# Editing a helical minibinder against an HNH endonuclease

The starting design was a 77-residue minibinder that laid two helices across its target, an HNH endonuclease.

Target sequence: MDTCLKCGGTFKIEDLCKDSRDRRGYRRRCHPCQAAMTKEANRNSDRDSNVTNRKKRDLIREAKSVPCADCGNKFPYYVMDLDHLPEYEKKFQLGKYLQHKLIDIEEELKKCEAVCANCHRFRTHNRGYKIRE

Starting design: SPRPLTEADERDLGRSIRIFAKQMADEVPEVLEEVRKEVRDPEVRAELLGLFLMRLAKEIADFAQELAADIRELQNQ

Predicted structure:
Amino acid sequence: MDTCLKCGGTFKIEDLCKDSRDRRGYRRRCHPCQAAMTKEANRNSDRDSNVTNRKKRDLIREAKSVPCADCGNKFPYYVMDLDHLPEYEKKFQLGKYLQHKLIDIEEELKKCEAVCANCHRFRTHNRGYKIRE
Amino acid sequence: SPRPLTEADERDLGRSIRIFAKQMADEVPEVLEEVRKEVRDPEVRAELLGLFLMRLAKEIADFAQELAADIRELQNQ
Repeated sequence: MDTCLKCGGTFKIEDLCKDSRDRRGYRRRCHPCQAAMTKEANRNSDRDSNVTNRKKRDLIREAKSVPCADCGNKFPYYVMDLDHLPEYEKKFQLGKYLQHKLIDIEEELKKCEAVCANCHRFRTHNRGYKIRE
Repeated sequence: SPRPLTEADERDLGRSIRIFAKQMADEVPEVLEEVRKEVRDPEVRAELLGLFLMRLAKEIADFAQELAADIRELQNQ
């Protein structure tokens, strides 16, 4: 018999979590407490991920909350694009912001200008035309 | 010659596609609701939705281009 350090209950050794690195071969944690701790750790990880993803989304939306660099009009964020300036090396597409670290998004944003969707289409056309010539 | 993609490569590419698709699927209803609640003029609403779709189309195209480049890079290993 030994006690679970988490709940304080007394258990048979076979009912405590096994630990091959411990000289006794077990740790002082019953299976129900281990399951609850794992569930809580998973819940906290999901919560932290959601907070981090919201921070990334807000960072992108803030970068889009400026007047269009080409036409000067201020539009809602959802019609604005982040256009990579040609003089910088693109590391990744900012449209995939959830797949990158917050610090990497911040650095990539320094290489971009906010332009409305219509002006961005004109920029893309002009670049494509020159490349094909 | 380019090497075939491994099962691990395909799994990683699939995850990237699923994350991007989920991101898009979450954003579209949010924007539609925001336009519905905040924009009363039907002509302005239509214009903003058109611009939103234009932006969305570009993001999808950019994702496709990067995915194709990623596949080529993997096959050159």

Binder helix 1 ran from target Q99 and L98 past R57 and R61 to Y77 and Y78. Helix 2 crossed target residues P76 to D81 and reached Q93 and K96. All structures and effects on binding were computational judgments drawn from predicted interfaces, not measurements. Each candidate was built from, and compared with, the working design, meaning the best so far.

## E43T and K58D

In helix 2, K58 rested against target H120, while E43 had no stable partner. Compared with the starting design, these edits produced much tighter predicted binding and were kept. Neither new residue held a target contact, but binder I19, F20 and Q23 gained contacts with target K96 or L98, suggesting that helix 1 settled better.

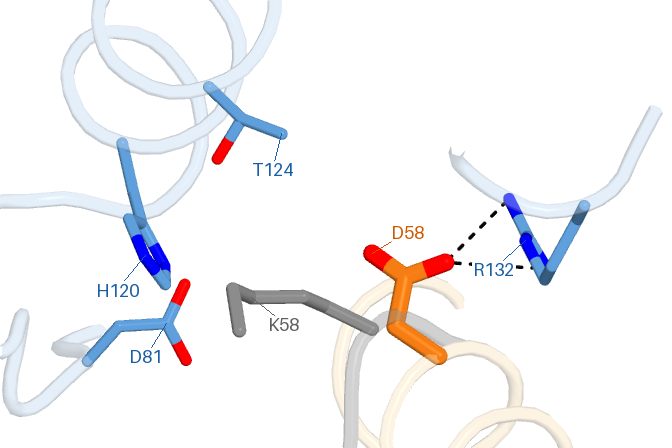
K58D near target D81, H120, T124 and R132, with the old side chain gray, the new one orange and target residues blue. These views use one predicted model apiece and draw its polar contacts as dashes; the description keeps to bonds found in a majority of the models.

## E30Q and E66Q

Binder E30 formed salt bridges with target R57 and R61, while E66 paired with target K96 and hydrogen-bonded to Q93. After the edits, the binder showed a large loss in predicted affinity. Q30 hydrogen-bonded to target R61 and Q66 still touched Q93, but the salt bridges vanished. Neutral amides probably suited these basic partners less than carboxylates did.

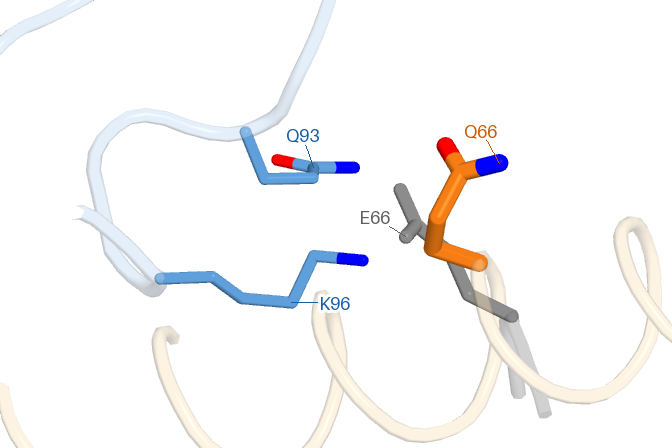
E66Q beside target Q93 and K96.

## V31A and D58E

Binder V31 lay against target Y78, and D58 had no lasting contact. The pair seemed to hurt modelled binding. A31 still touched target Y78, while E58 bridged to target R121 but approached acidic D81. Reduced hydrophobic cover, charge repulsion or the loss of binder E34's hydrogen bond to target Y77 could have contributed.

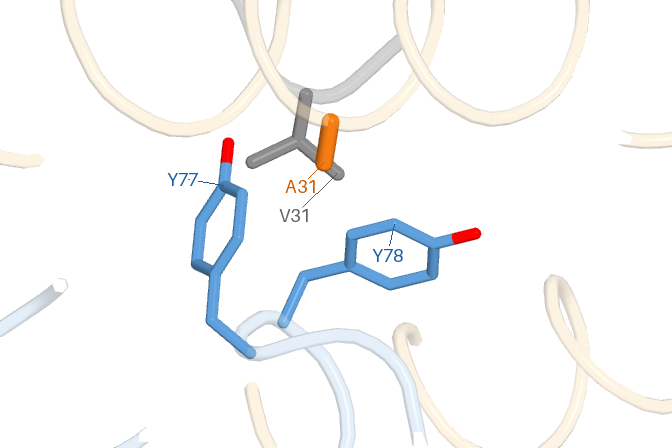
V31A beside target Y77 and Y78.

## Q23W and M54Q

Binder Q23 hydrogen-bonded to the target backbone at G95, Y97 and L98, and M54 leaned on target R121. The edits produced looser predicted binding. Q54 retained its partner, and W23 hydrogen-bonded to target Y97, but the backbone bonds disappeared. Tryptophan probably could not replace a compact amide that both donates and accepts hydrogen bonds.

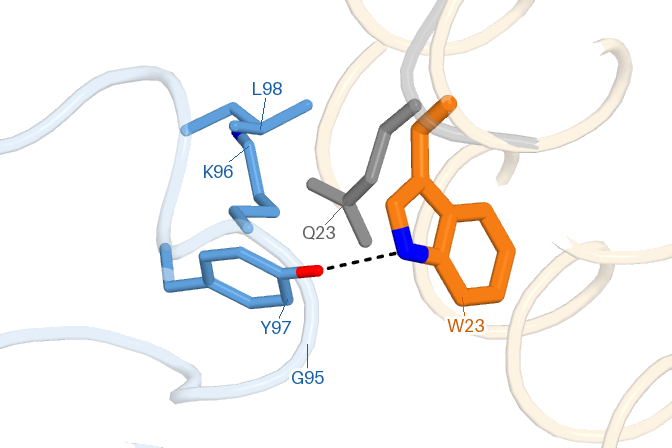
Q23W beside target G95, K96, Y97 and L98.

## I19N and E66L

Binder I19 nestled against target L98 and Q99, and E66 engaged target Q93 and K96. After the edits, predicted affinity fell sharply. The binder could not be placed reliably, so its new contacts were unknown. Making a hydrophobic contact polar and removing a charge pair were both plausible costs.

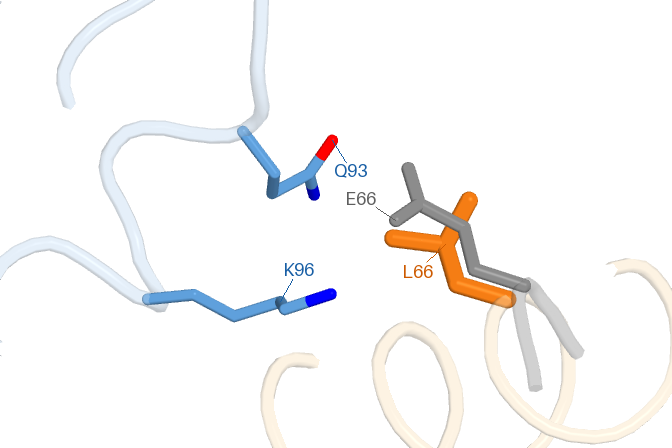
E66L with target Q93 and K96.

## I19L and F52L

Binder I19 contacted target L98 and Q99, while F52 in helix 2 met target Y78. These edits appeared to weaken modelled binding. L19 reached only target Q99, and L52 kept its partner, but binder L48 and L51 lost contact with target P76 and V79, respectively. Side-chain shape apparently mattered as well as hydrophobicity.

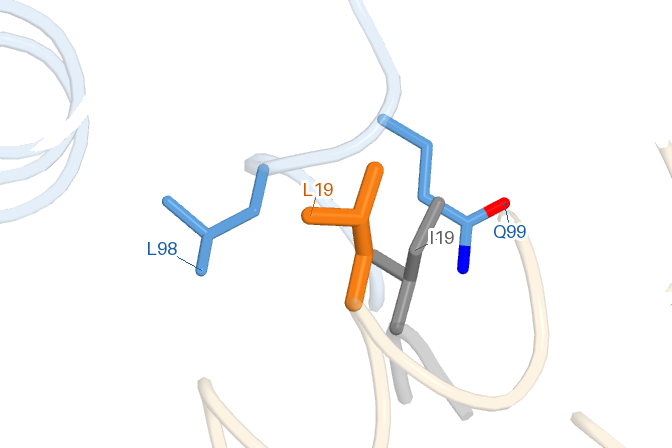
I19L beside target L98 and Q99.

## M54F and D62P

Binder M54 rested on target R121, and D62 grazed target Q93. This candidate gave much looser predicted binding. F54 only brushed target A117, N118 and R121. P62 made a backbone hydrogen bond to target Q93, but binder Q23 and R55 lost their bonds to the target backbone at L98 and M80. Proline, lacking a backbone NH, may have strained helix 2.

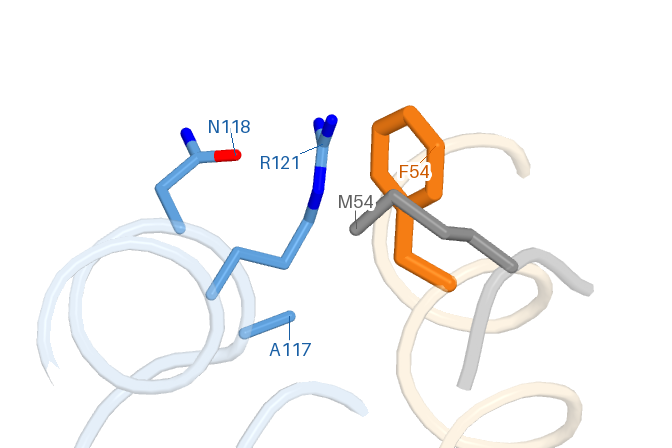
M54F beside target A117, N118 and R121.

## D12E, V44E and L53R

Binder D12 in helix 1, and V44 and L53 in helix 2, had no stable target contacts. After the edits, the binder gained predicted affinity and became the working design. The new residues also stayed off the target, although binder E27 now engaged target Y97, and V31 reached target Y77. The benefit was presumably indirect and could not be assigned to one edit.

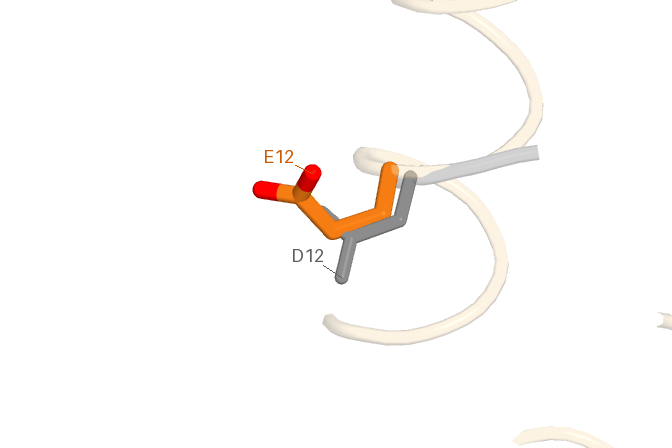
D12E, with no target residue close enough to be drawn.

## F20W and E59R

Binder F20 lay along target K96, and E59 skimmed target K64. The edits seemed to impair modelled binding. W20 kept its partner, and R59 hydrogen-bonded to the backbone of target G95. These contacts did not explain the loss, though extra bulk or positive charge near target lysines might have contributed.

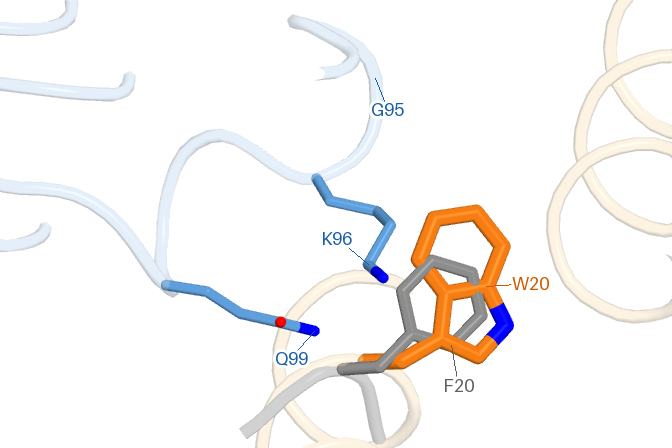
F20W beside target G95, K96 and Q99.

## S16T and V31W

Binder S16 hydrogen-bonded to target Q99, and V31 sat against target Y77 and Y78. Together the edits produced far looser predicted binding. T16 lost the hydrogen bonds, and W31 touched only target Y78. Larger side chains at both ends of helix 1's contact surface may have disturbed a close fit.

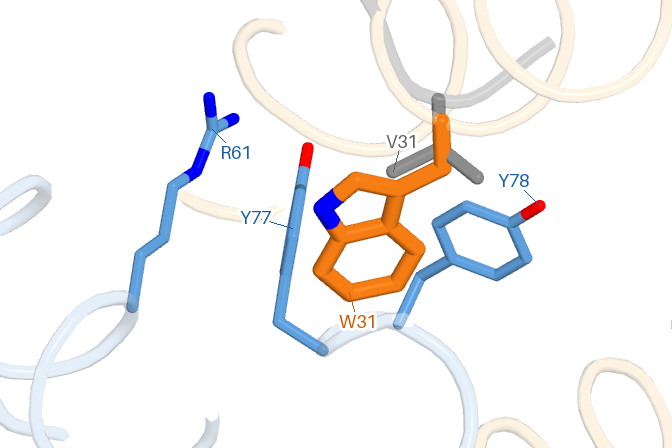
V31W beside target R61, Y77 and Y78.

## T43E and E66D

Binder T43 had no regular partner, whereas E66 engaged target Q93 and K96. Afterward, predicted affinity was about level with the working design, which was retained. E43 stayed off the target, and the shorter D66 lost target Q93 but kept the K96 salt bridge. This suggested that charge mattered more than reach at position 66.

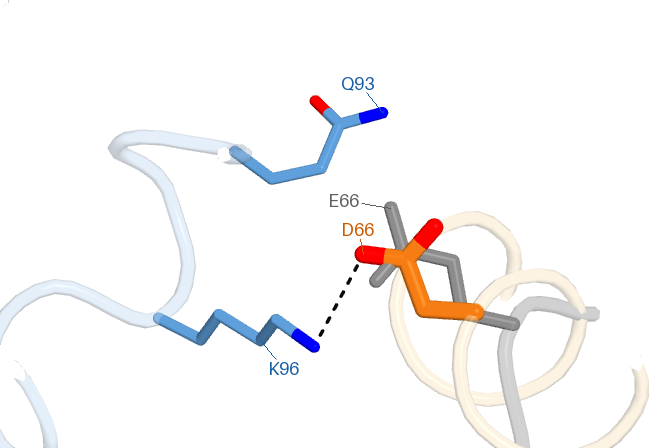
E66D beside target Q93 and K96.

## V39M and M54W

V39, in the binder's loop, grazed target Y78, and M54 contacted target A117 and R121. The pair appeared to hurt modelled binding. M39 held no contact, and W54 kept only target R121. A rigid ring may have fitted this site less well than flexible methionine, although the loop edit could also have mattered.

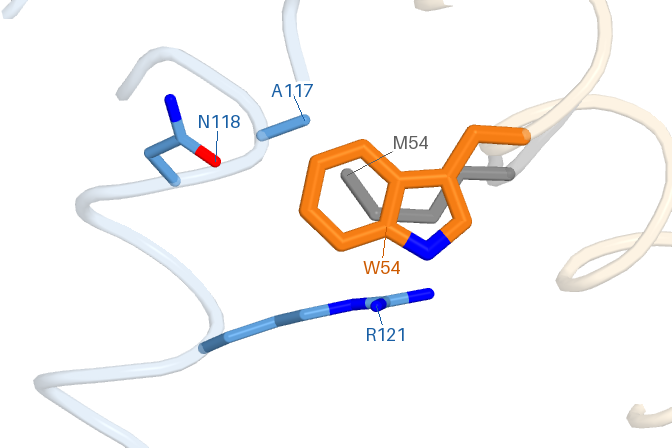
M54W beside target A117, N118 and R121.

## E10R and L51V

Binder E10 in helix 1 had no stable contact, and L51 in helix 2 touched target V79. The edits produced tighter predicted binding and were carried forward. R10 stayed off the target, while V51 kept its partner. Binder K22 gained target L98, D26 formed a salt bridge with target R57, and E27 packed against that arginine. The smaller valine may have allowed closer seating, but its effect was not isolated.

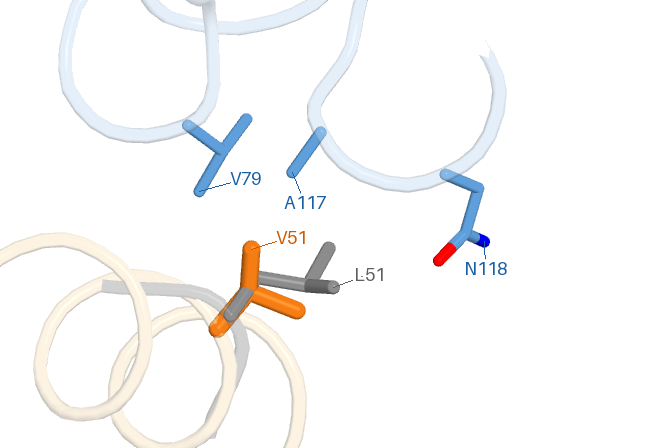
L51V beside target V79, A117 and N118.

## K22E, R55E and E66K

Binder K22 touched target L98, and E66 paired with target K96. Binder R55 bridged to target D81 and hydrogen-bonded to the backbone of Y78 and M80. After these charge reversals, the binder showed a large loss in predicted affinity. No dependable placement emerged. Repulsion from target D81 and K96 was a likely contributor.

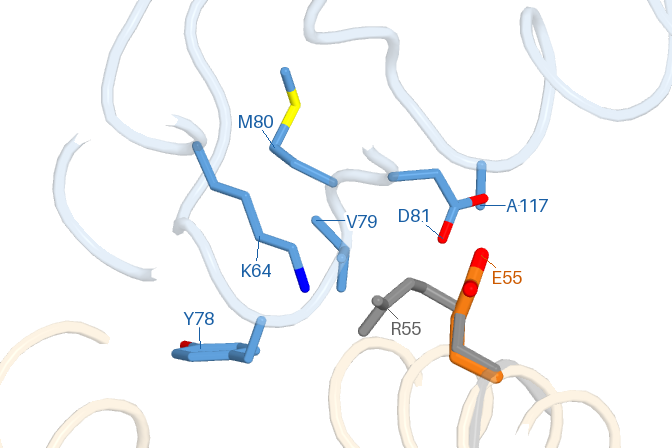
R55E, laid onto the earlier design's pose, with target K64, Y78, V79, M80, D81 and A117.

## F52R and E66D

Binder F52 packed against target Y78, and E66 met target Q93 and K96. The edits seemed to weaken modelled binding. R52 still touched target Y78, and D66 kept the salt bridge. Because E66D had been tolerated alongside T43E, placing a charge in an aromatic contact was the likelier cause.

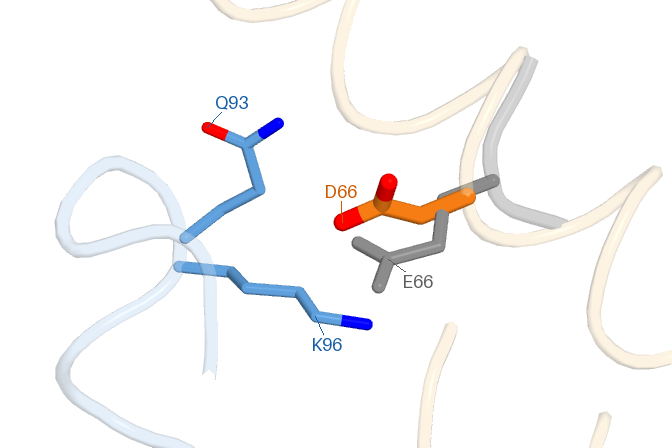
E66D with target Q93 and K96.

## E27V and E59N

Binder E27 lay against target R57 and hydrogen-bonded to Y97, while E59 brushed target K64. This candidate gave much looser predicted binding. V27 and N59 only grazed target Y97 and G95, respectively, and binder D26 and E34 lost their salt bridges. Removing negative charge probably weakened the match to this basic surface.

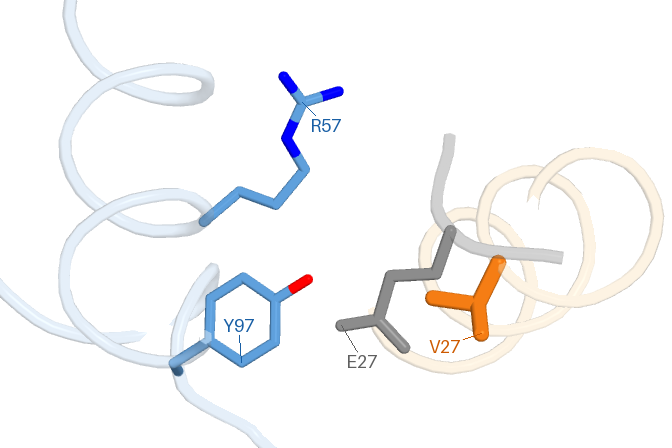
E27V beside target R57 and Y97.

## E27Q, E34I and L48V

Binder E27 engaged target R57 and Y97, E34 bonded to target R61 and Y77, and L48 covered target P76, Y78 and V79. After the edits, predicted affinity dropped steeply. The binder adopted a different pose, with Q27 on target P76 and Y78, I34 on N73 and F75, and V48 just reaching N118. The original polar and hydrophobic contacts had probably helped hold the helices in register.

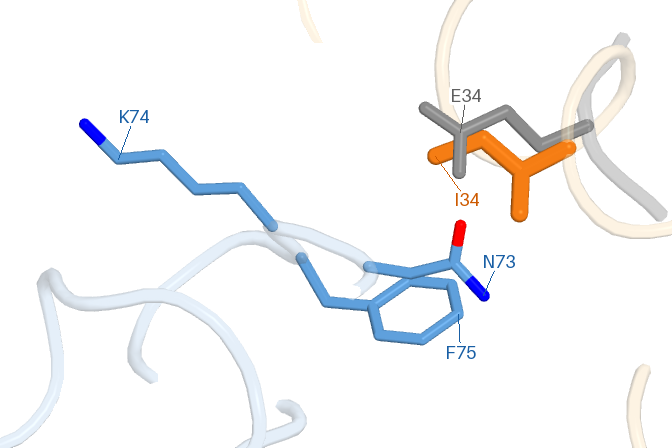
E34I with target N73, K74 and F75, the old binder laid onto the new pose.

## Q23R and F63E

Binder Q23 bonded to the target backbone at G95, Y97 and L98, and F63 lay against target K96. The edits appeared to hurt modelled binding. Of those bonds, R23 kept only that to G95, and binder S16 lost its hold on target Q99. E63 formed a salt bridge with target K96, which apparently did not compensate.

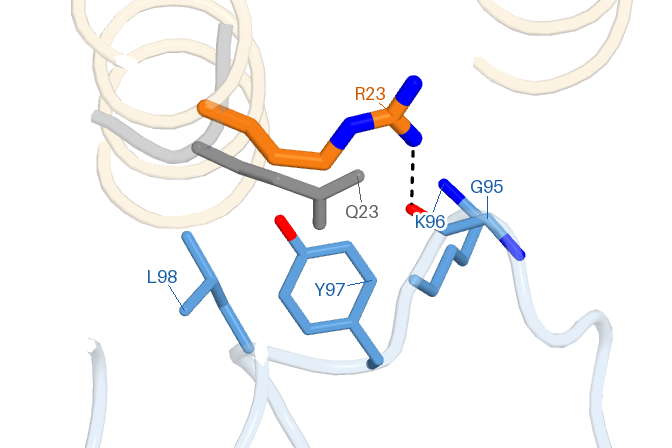
Q23R beside target G95, K96, Y97 and L98.

## The final design: E10R, D12E, E43T, V44E, L51V, L53R and K58D

The best design was the candidate that added E10R and L51V to the edits already kept. Its interface was modelled with confidence, and its predicted binding was far better than the starting design's.

Final design: SPRPLTEADRRELGRSIRIFAKQMADEVPEVLEEVRKEVRDPTERAELLGVFRMRLADEIADFAQELAADIRELQNQ

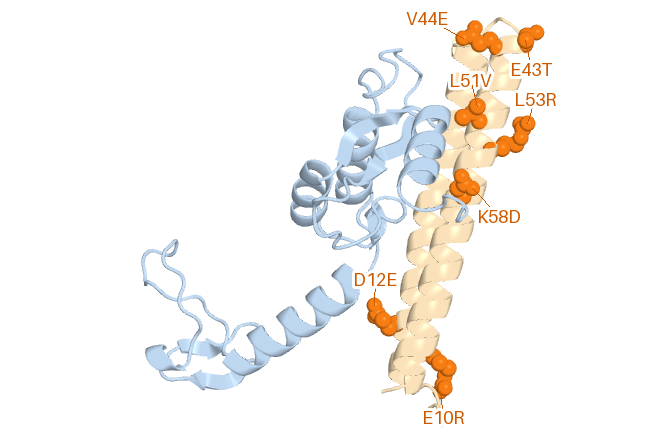
The final complex, with the target pale blue, the binder pale orange and side chains that differ from the start as orange spheres.

## What the predictions favored

The predictions favored acidic binder residues at 26, 27, 30 and 34 facing target R57 and R61, an acid at 66 for target K96, and arginine at 55 for target D81 and the nearby backbone. Binder Q23 and S16 supplied hydrogen bonds along target G95 to Q99.

Hydrophobic binder V31, V35, L48, V51 and F52 covered target P76 to V79. Binder I19 suited target L98, F20 and F63 packed against target K96, and flexible M54 suited target R121.

The gains came from edits mostly outside these contacts. Since edits were always combined, single-position preferences remained inferences. Overall, the predictions argued against neutralizing or reversing paired charges, replacing Q23, enlarging interface residues to tryptophan, making hydrophobic contacts polar and putting proline in helix 2.